Mutating a minibinder against a DUF1735 domain-containing protein

The target was a DUF1735 domain-containing protein from Xanthomonadaceae.

Target sequence: MFLDAKNEFSTAQTIATANSTNVIDLTPLKAAARDVGVGQPVYLVLTTPTAMAGSSPTLTVALQTDDNAAFSSAATLFTSAALTPADFAKGPIVIPLPSGAEKYLRLSYTAGGTVSAGTVTAGLSLDAQRWKAYPRNYVA

Starting minibinder: SSFVAENVENFRAFIRMREQNGEPVTLDDMEEFDRDAVKDNGGLGADELYRRLLAVWRAYEASQ

In silico complex, binder last:
């Protein structure tokens, strides 16, 4: 099962302390995952199409979920480390989705240090091998 | 308020999600969103939130 563009939280979103521009309705993805079988992992994939610049710039990413679109009682499923330009330079950052996701998902970004440039693209994927393989194969 | 501004932004994100999925946003959807936002917050600005959500929804409806 491959996810399409409607499973993106952010498409080259300017890095700042903010929520992702898009919310994802997980209902269709949960149905698809059950059709493939028990334990089909879903991955969060993060890239920076424009690298972060500034004074010690970092991006911390939290995955939030709620059963209503207002995110009025959001639960945080995980929070990343403070990710650096060097972390992103190694290729896409791929994080398995933990259990406990409800109907809606969003990302909450926290910018650390001073961030004067940088964008983030973030989305869901069922095929983390594809993402990890591409940057290595084309660097040389 | 940040309560009103955050919920208006969340409602715009909800509309974008529905449009990307090819699904309409009805007046009933807007009113459910409003009820969810105020029920879990109990917060000041509930009347302002409703007016802002309705304005956003009417702009969306006009663009369809």
């Amino acid at each position: 099962m491959f996810l399409d563009a409607k499973n993106e939280f952010s498409t080259a979103q300017t890095i700042a302390t903010a929520n992702s521009t898009n919310v994802i309705d997980l209902t269709p993805l949960k149905a698809a995952a059950r059709d493939v079988g028990v334990g089909q992992p879903v991955y969060l994939v993060l890239t920076t199409p424009t690298a972060m610049a500034g004074s010690s710039p970092t991006l911390t990413v939290a995955l939030q979920t709620d059963d209503n679109a207002a995110f009025s009682s959001a639960a945080t499923l995980f929070t990343s480390a403070a990710l650096t330009p060097a972390d992103f330079a190694k290729g896409p950052i791929v994080i398995p989705l933990p259990s406990g996701a409800e109907k809606y998902l969003r990302l909450s970004y926290t910018a650390g240090g001073t961030v004067s440039a940088g964008t983030v693209t973030a989305g869901l994927s069922l095929d983390a091998q594809r993402w990890k393989a591409y940057p290595r194969n084309y660097v040389a | 308020s940040s309560f009103v501004a955050e919920n208006v932004e969340n409602f715009r994100a909800f509309i974008r999600m529905r449009e990307q999925n090819g699904e309409p946003v009805t007046l009933d959807d807007m009113e459910e969103f409003d009820r969810d936002a105020v029920k879990d917050n109990g917060g000041l600005g509930a009347d302002e939130l409703y007016r802002r959500l309705l304005a956003v929804w009417r702009a969306y409806e006009a663009s369809q």

Every structure described here, and every gain or loss, was computed rather than measured.

Mutant 1. N21E, in the binder's first helix, scored below the starting design. Binder N21 had lightly brushed target K6 and D25, and with glutamate there the binder could not be placed reliably on the target. A negative charge might suit the lysine, but it could also be repelled by the aspartate. The starting design remained the running best.

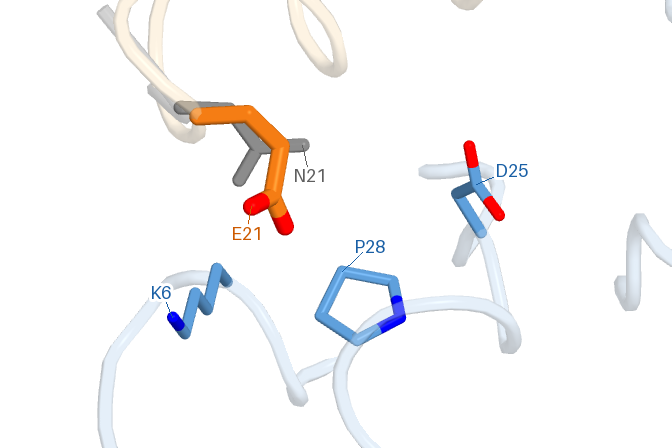
N21E near target K6, D25 and P28, with the old side chain in gray, the new one in orange and the target's residues in blue. Only one of the repeated predictions is pictured each time, with dashes for its possible hydrogen bonds; the text goes by what most predictions agree on, which may be fewer bonds.

Mutant 2. N7W, earlier in the same helix, was predicted to be severely damaging. Binder N7 had made only glancing contact with A70, in a target loop, and the mutant had no dependable binding mode. The large indole ring may have been hard to accommodate so close to that loop.

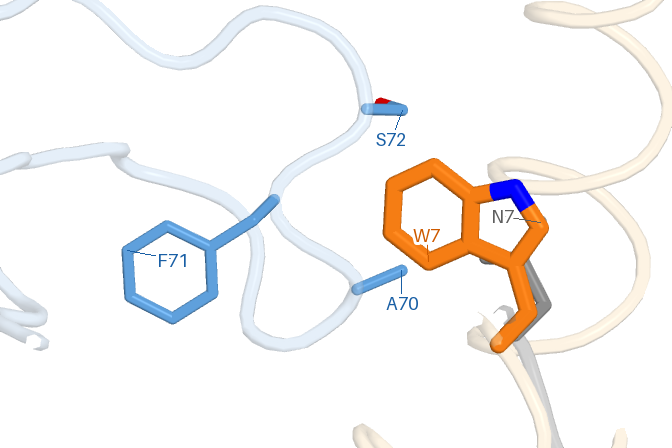
N7W beside target A70, F71 and S72.

Mutant 3. Together, A13S and N21Q in the first helix scored below the running best. Binder A13 had grazed target T21 and V23, while binder N21 lay at the edge of target K6 and D25. The new complex was too uncertain for its contacts to be read. Serine favors a helix less than alanine does, and glutamine reaches further than asparagine, but the loss could not be assigned to either mutation.

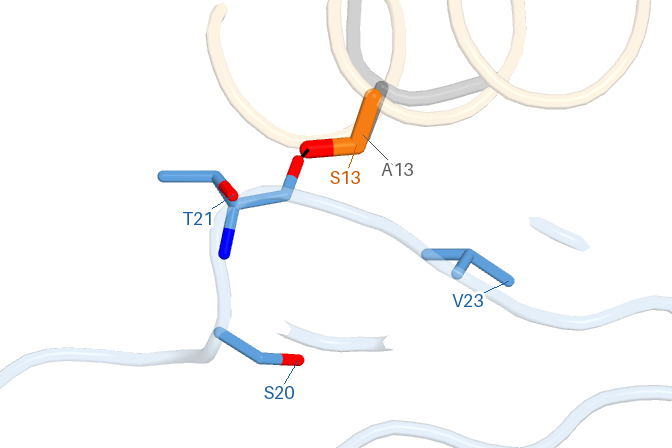
A13S with target S20, T21 and V23.

Mutant 4. With F14N, the design scored far below the running best. The ring of binder F14, midway along the first helix, had rested against target A69, and no convincing complex emerged without it. A small polar amide was probably a poor replacement for a broad nonpolar surface covering an alanine methyl group.

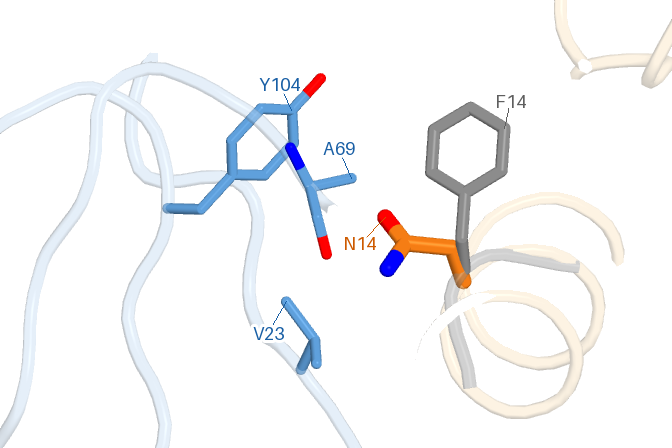
F14N laid onto the earlier design's pose, with target V23, A69 and Y104.

Mutant 5. F14L was predicted to be damaging, though less so than asparagine at the same position. The binder's placement was again uncertain, so it was unclear whether leucine still reached target A69. The order of phenylalanine, then leucine, then asparagine suggested that nonpolar character helped here, and that the ring's size or flat shape added something more.

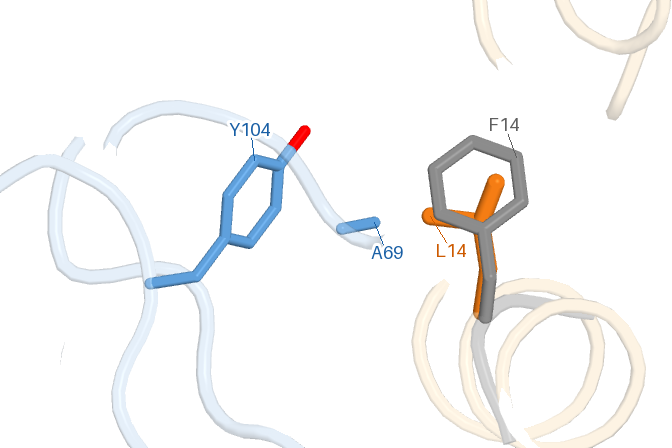
F14L near target A69 and Y104.

Mutant 6. Combining F14L with D40E gave a mutant that scored far below the running best. Binder F14 had covered target A69, and D40, in a binder loop, had hydrogen-bonded to target S72. Neither replacement could be located with confidence. Because the drop was larger than with F14L alone, D40E appeared to add a cost in this background, perhaps by carrying the carboxylate beyond a good position for the serine hydroxyl.

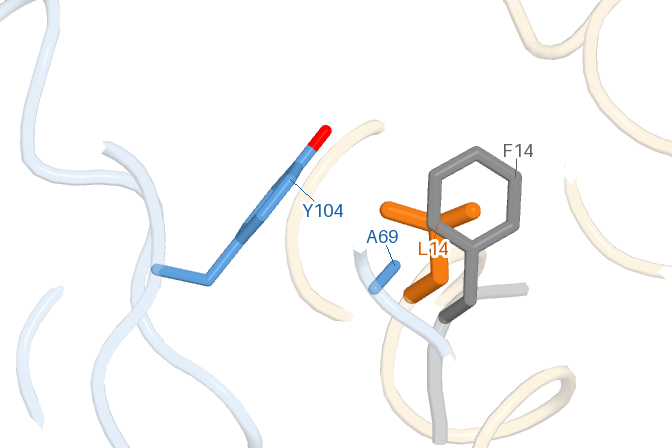
The F14L mutation of this pair, with target A69 and Y104.

Mutant 7. N7Q and E19L, both in the first helix, scored above the running best. Where binder N7 had only skimmed target A70, Q7 lay against it and hydrogen-bonded to its backbone. The extra methylene plausibly brought the amide within reach. Binder position 19 had no lasting target contact as either residue, though leucine may have affected the helix itself. The contacts pointed toward Q7, but neither mutation was tested alone. Both were carried forward in the new running best.

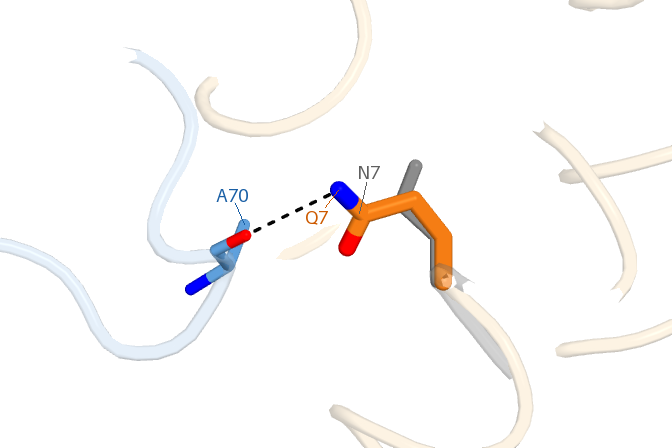
N7Q next to target A70.

Mutant 8. N21H scored below the new running best. Binder N21 had made faint contact with target D25, whereas H21 leaned on target K6 and P28. Elsewhere, binder E6 gained a salt bridge to target R106, binder D40 gained a hydrogen bond to target S73, and binder E23 no longer sat near the like charge of target D25. These changes looked favorable and did not explain the result. The mutation was dropped.

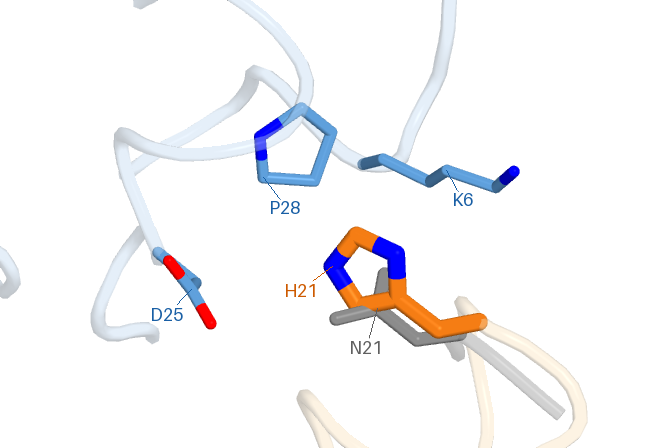
N21H among target K6, D25 and P28.

Mutant 9. A37G, in the binder's second helix, was predicted to be highly damaging. Binder A37 had only just reached target A70, yet removing its methyl group left no trustworthy model of the complex. Glycine makes a backbone more flexible, so it may have loosened the helix that presents binder F33 and D36 to the target.

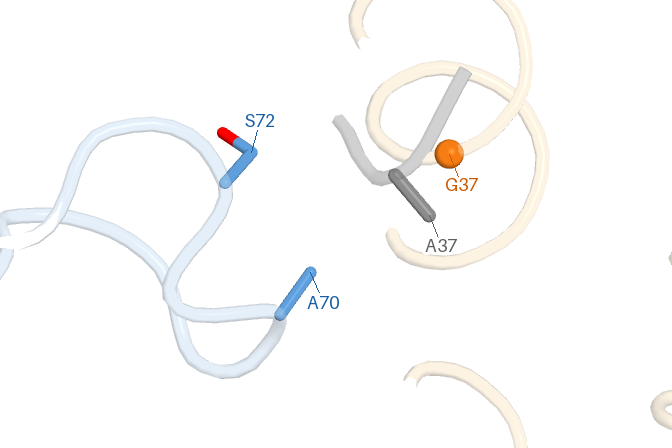
A37G superimposed on the earlier design's pose, with target A70 and S72.

Mutant 10. Also in the second helix, F33L scored far below the running best. Binder F33 had lain across target A69 and A70, and the leucine mutant found no well-defined position on the target. Leucine is nonpolar too, but its shorter, branched side chain probably could not cover the neighboring alanines as a flat ring did.

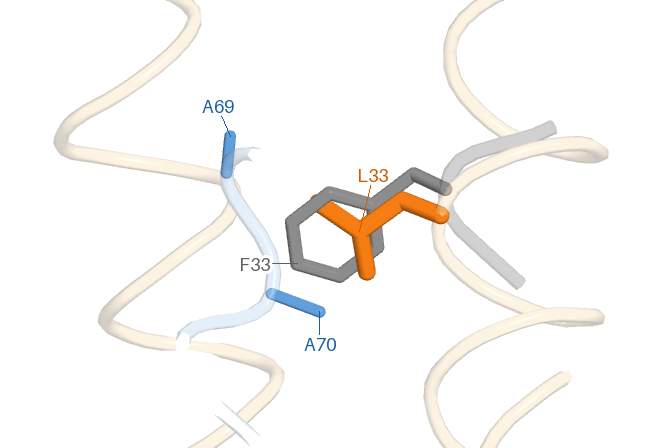
F33L beside target A69 and A70.

Mutant 11. The second-helix mutation D36H was predicted to be damaging. Binder D36 had sat against target N68 and used its own backbone to hydrogen-bond to target S72. H36 kept the first contact but lost the hydrogen bond, while binder F14 gained contact with target Y104. Since the lost bond came from the backbone, the bulkier side chain may have acted indirectly, shifting how the helix met the target loop.

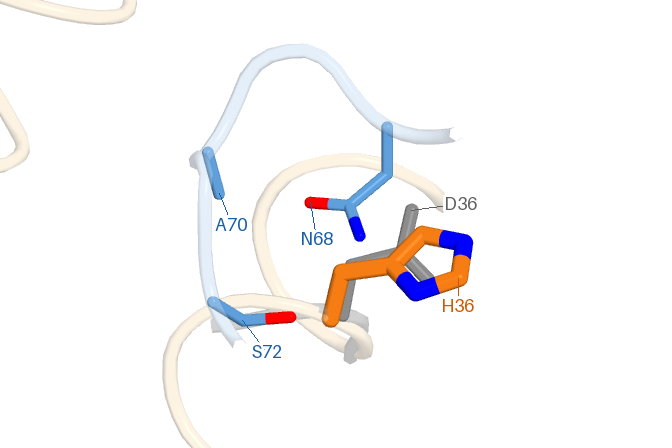
D36H with target N68, A70 and S72.

Mutant 12. Q7D, paired with the reversion L19E, scored far below the running best. Binder Q7 had contacted target A70 and bonded to its backbone, while binder L19 had no regular partner on the target. The mutant's contacts could not be established. Aspartate is shorter than glutamine and normally cannot donate a side-chain hydrogen bond, which could account for the loss, although the restored glutamate may have shared in it.

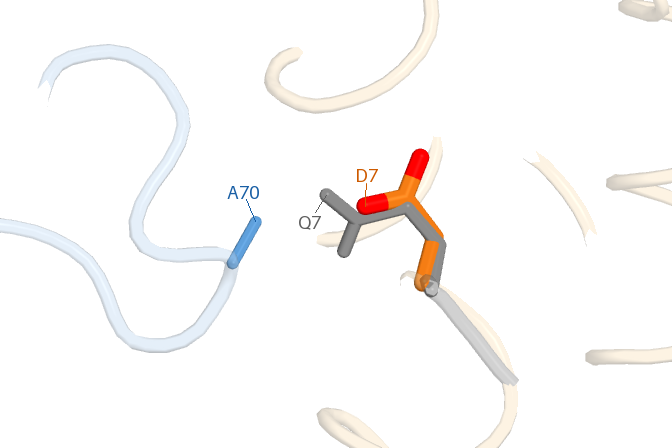
Q7D laid onto the earlier design's pose, next to target A70.

Mutant 13. For F33H, the prediction was strongly damaging. The contact of binder F33 with target A69 and A70 gave way to an uncertain arrangement of the two proteins. Histidine keeps a flat ring but is smaller and more polar. Taken with F33L, this suggested that the position needed a side chain both broad and nonpolar.

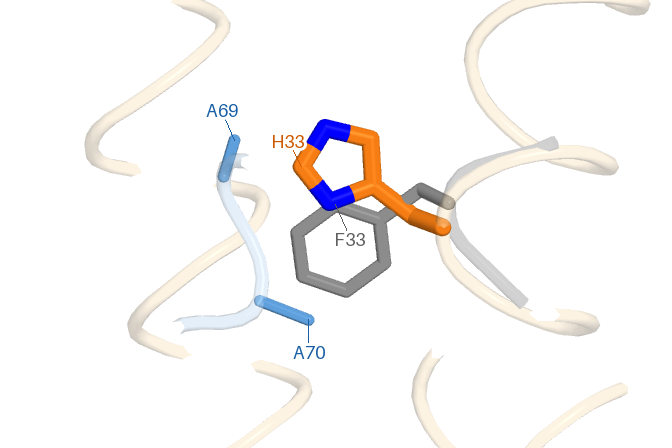
F33H overlaid on the earlier design's pose, with target A69 and A70.

Mutant 14. The double mutation Q7Y and M17S scored far below the running best. Binder M17 had nestled against V23, I24, D25 and Y104 on the target's strands, and binder Q7 had bonded to the backbone of target A70. No reliable complex was obtained for the mutant. Serine was probably too short to fill the methionine's place, and tyrosine may have been too bulky at position 7, as tryptophan had seemed to be. Their effects could not be separated.

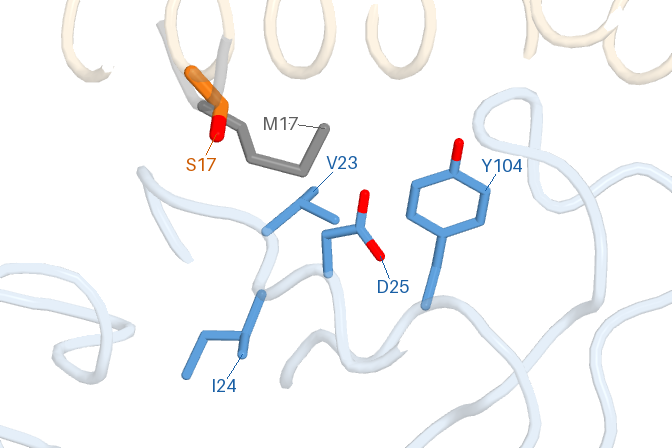
M17S laid onto the earlier design's pose, with target V23, I24, D25 and Y104.

Mutant 15. Q20R, late in the first helix, was predicted to be advantageous. Binder Q20 had simply rested on target K6. R20 kept that contact, added one with target N22, and hydrogen-bonded to the backbones of target A5, E8 and V23. Binder N21 also settled against target K6. Arginine's long side chain ends in a group rich in hydrogen-bond donors, which likely suited the backbone carbonyls here despite the nearby lysine. Q20R joined N7Q and E19L in the running best.

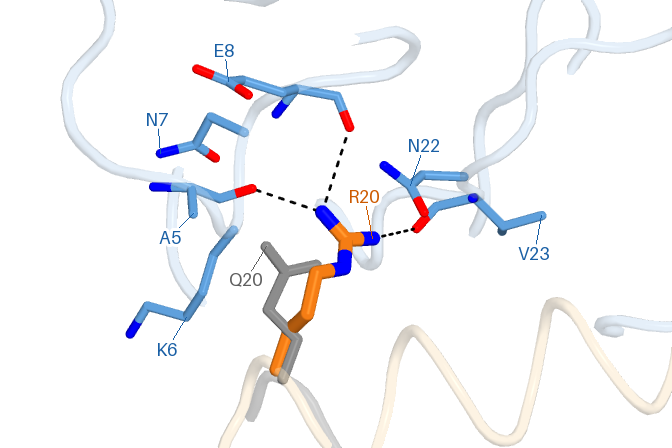
Q20R among target A5, K6, N7, E8, N22 and V23.

Mutant 16. D34H, in the second helix, scored above the running best and was kept. Neither aspartate nor histidine at this binder position made a persistent contact with the target, so the contacts offered no explanation. Removing a negative charge may have eased repulsion within this acidic helix.

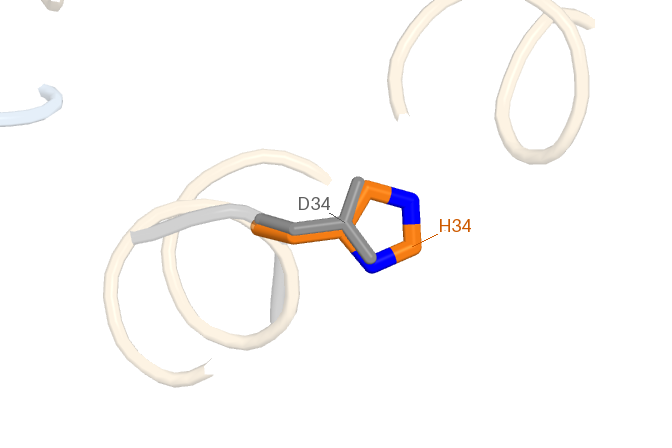
D34H, with no target residue close enough to be drawn.

The best design overall was mutant 16, which carried N7Q, E19L, Q20R and D34H. It scored far above the starting design, and its interface was predicted with confidence.

Final minibinder: SSFVAEQVENFRAFIRMRLRNGEPVTLDDMEEFHRDAVKDNGGLGADELYRRLLAVWRAYEASQ

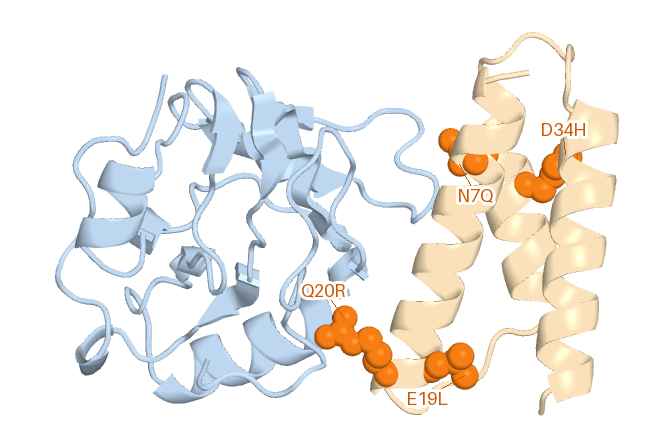
The whole final complex, with the target in pale blue, the binder in pale orange and the side chains that differ from the start as orange spheres.

The predictions favored a binder that covered the target's nonpolar patches and placed hydrogen bonds around them. Phenylalanine was preferred at binder position 14, over target A69, and at position 33, over target A69 and A70. The long, flexible binder M17 lay on the strand surface of target V23, I24, D25 and Y104, although it was never mutated alone.

Many of the favored polar contacts went to the target's backbone. In the final model, the amides of binder Q7 and N10 bonded to the backbone of target A70, and N10 also reached target R106. Binder R16 bonded to the backbone of target T21, and binder R20 to the backbones of target A5 and E8 as well as to target N22. Of these binder positions, only 20 was improved by a single mutation, and 10 and 16 were never varied. Asparagine remained the preferred residue at binder position 21, beside target K6, as did aspartate at position 36, beside target N68 and S72.

The predictions argued against shrinking either interface phenylalanine or making it polar, and against tryptophan at binder position 7, histidine at 36, glycine at 37, and glutamate or histidine at 21. Evidence from paired mutations also weighed against aspartate or tyrosine at 7, serine at 17 and glutamate at 40. Overall, they favored keeping the nonpolar contacts and both helices intact, with long hydrogen-bond donors at the edges to reach the target's backbone.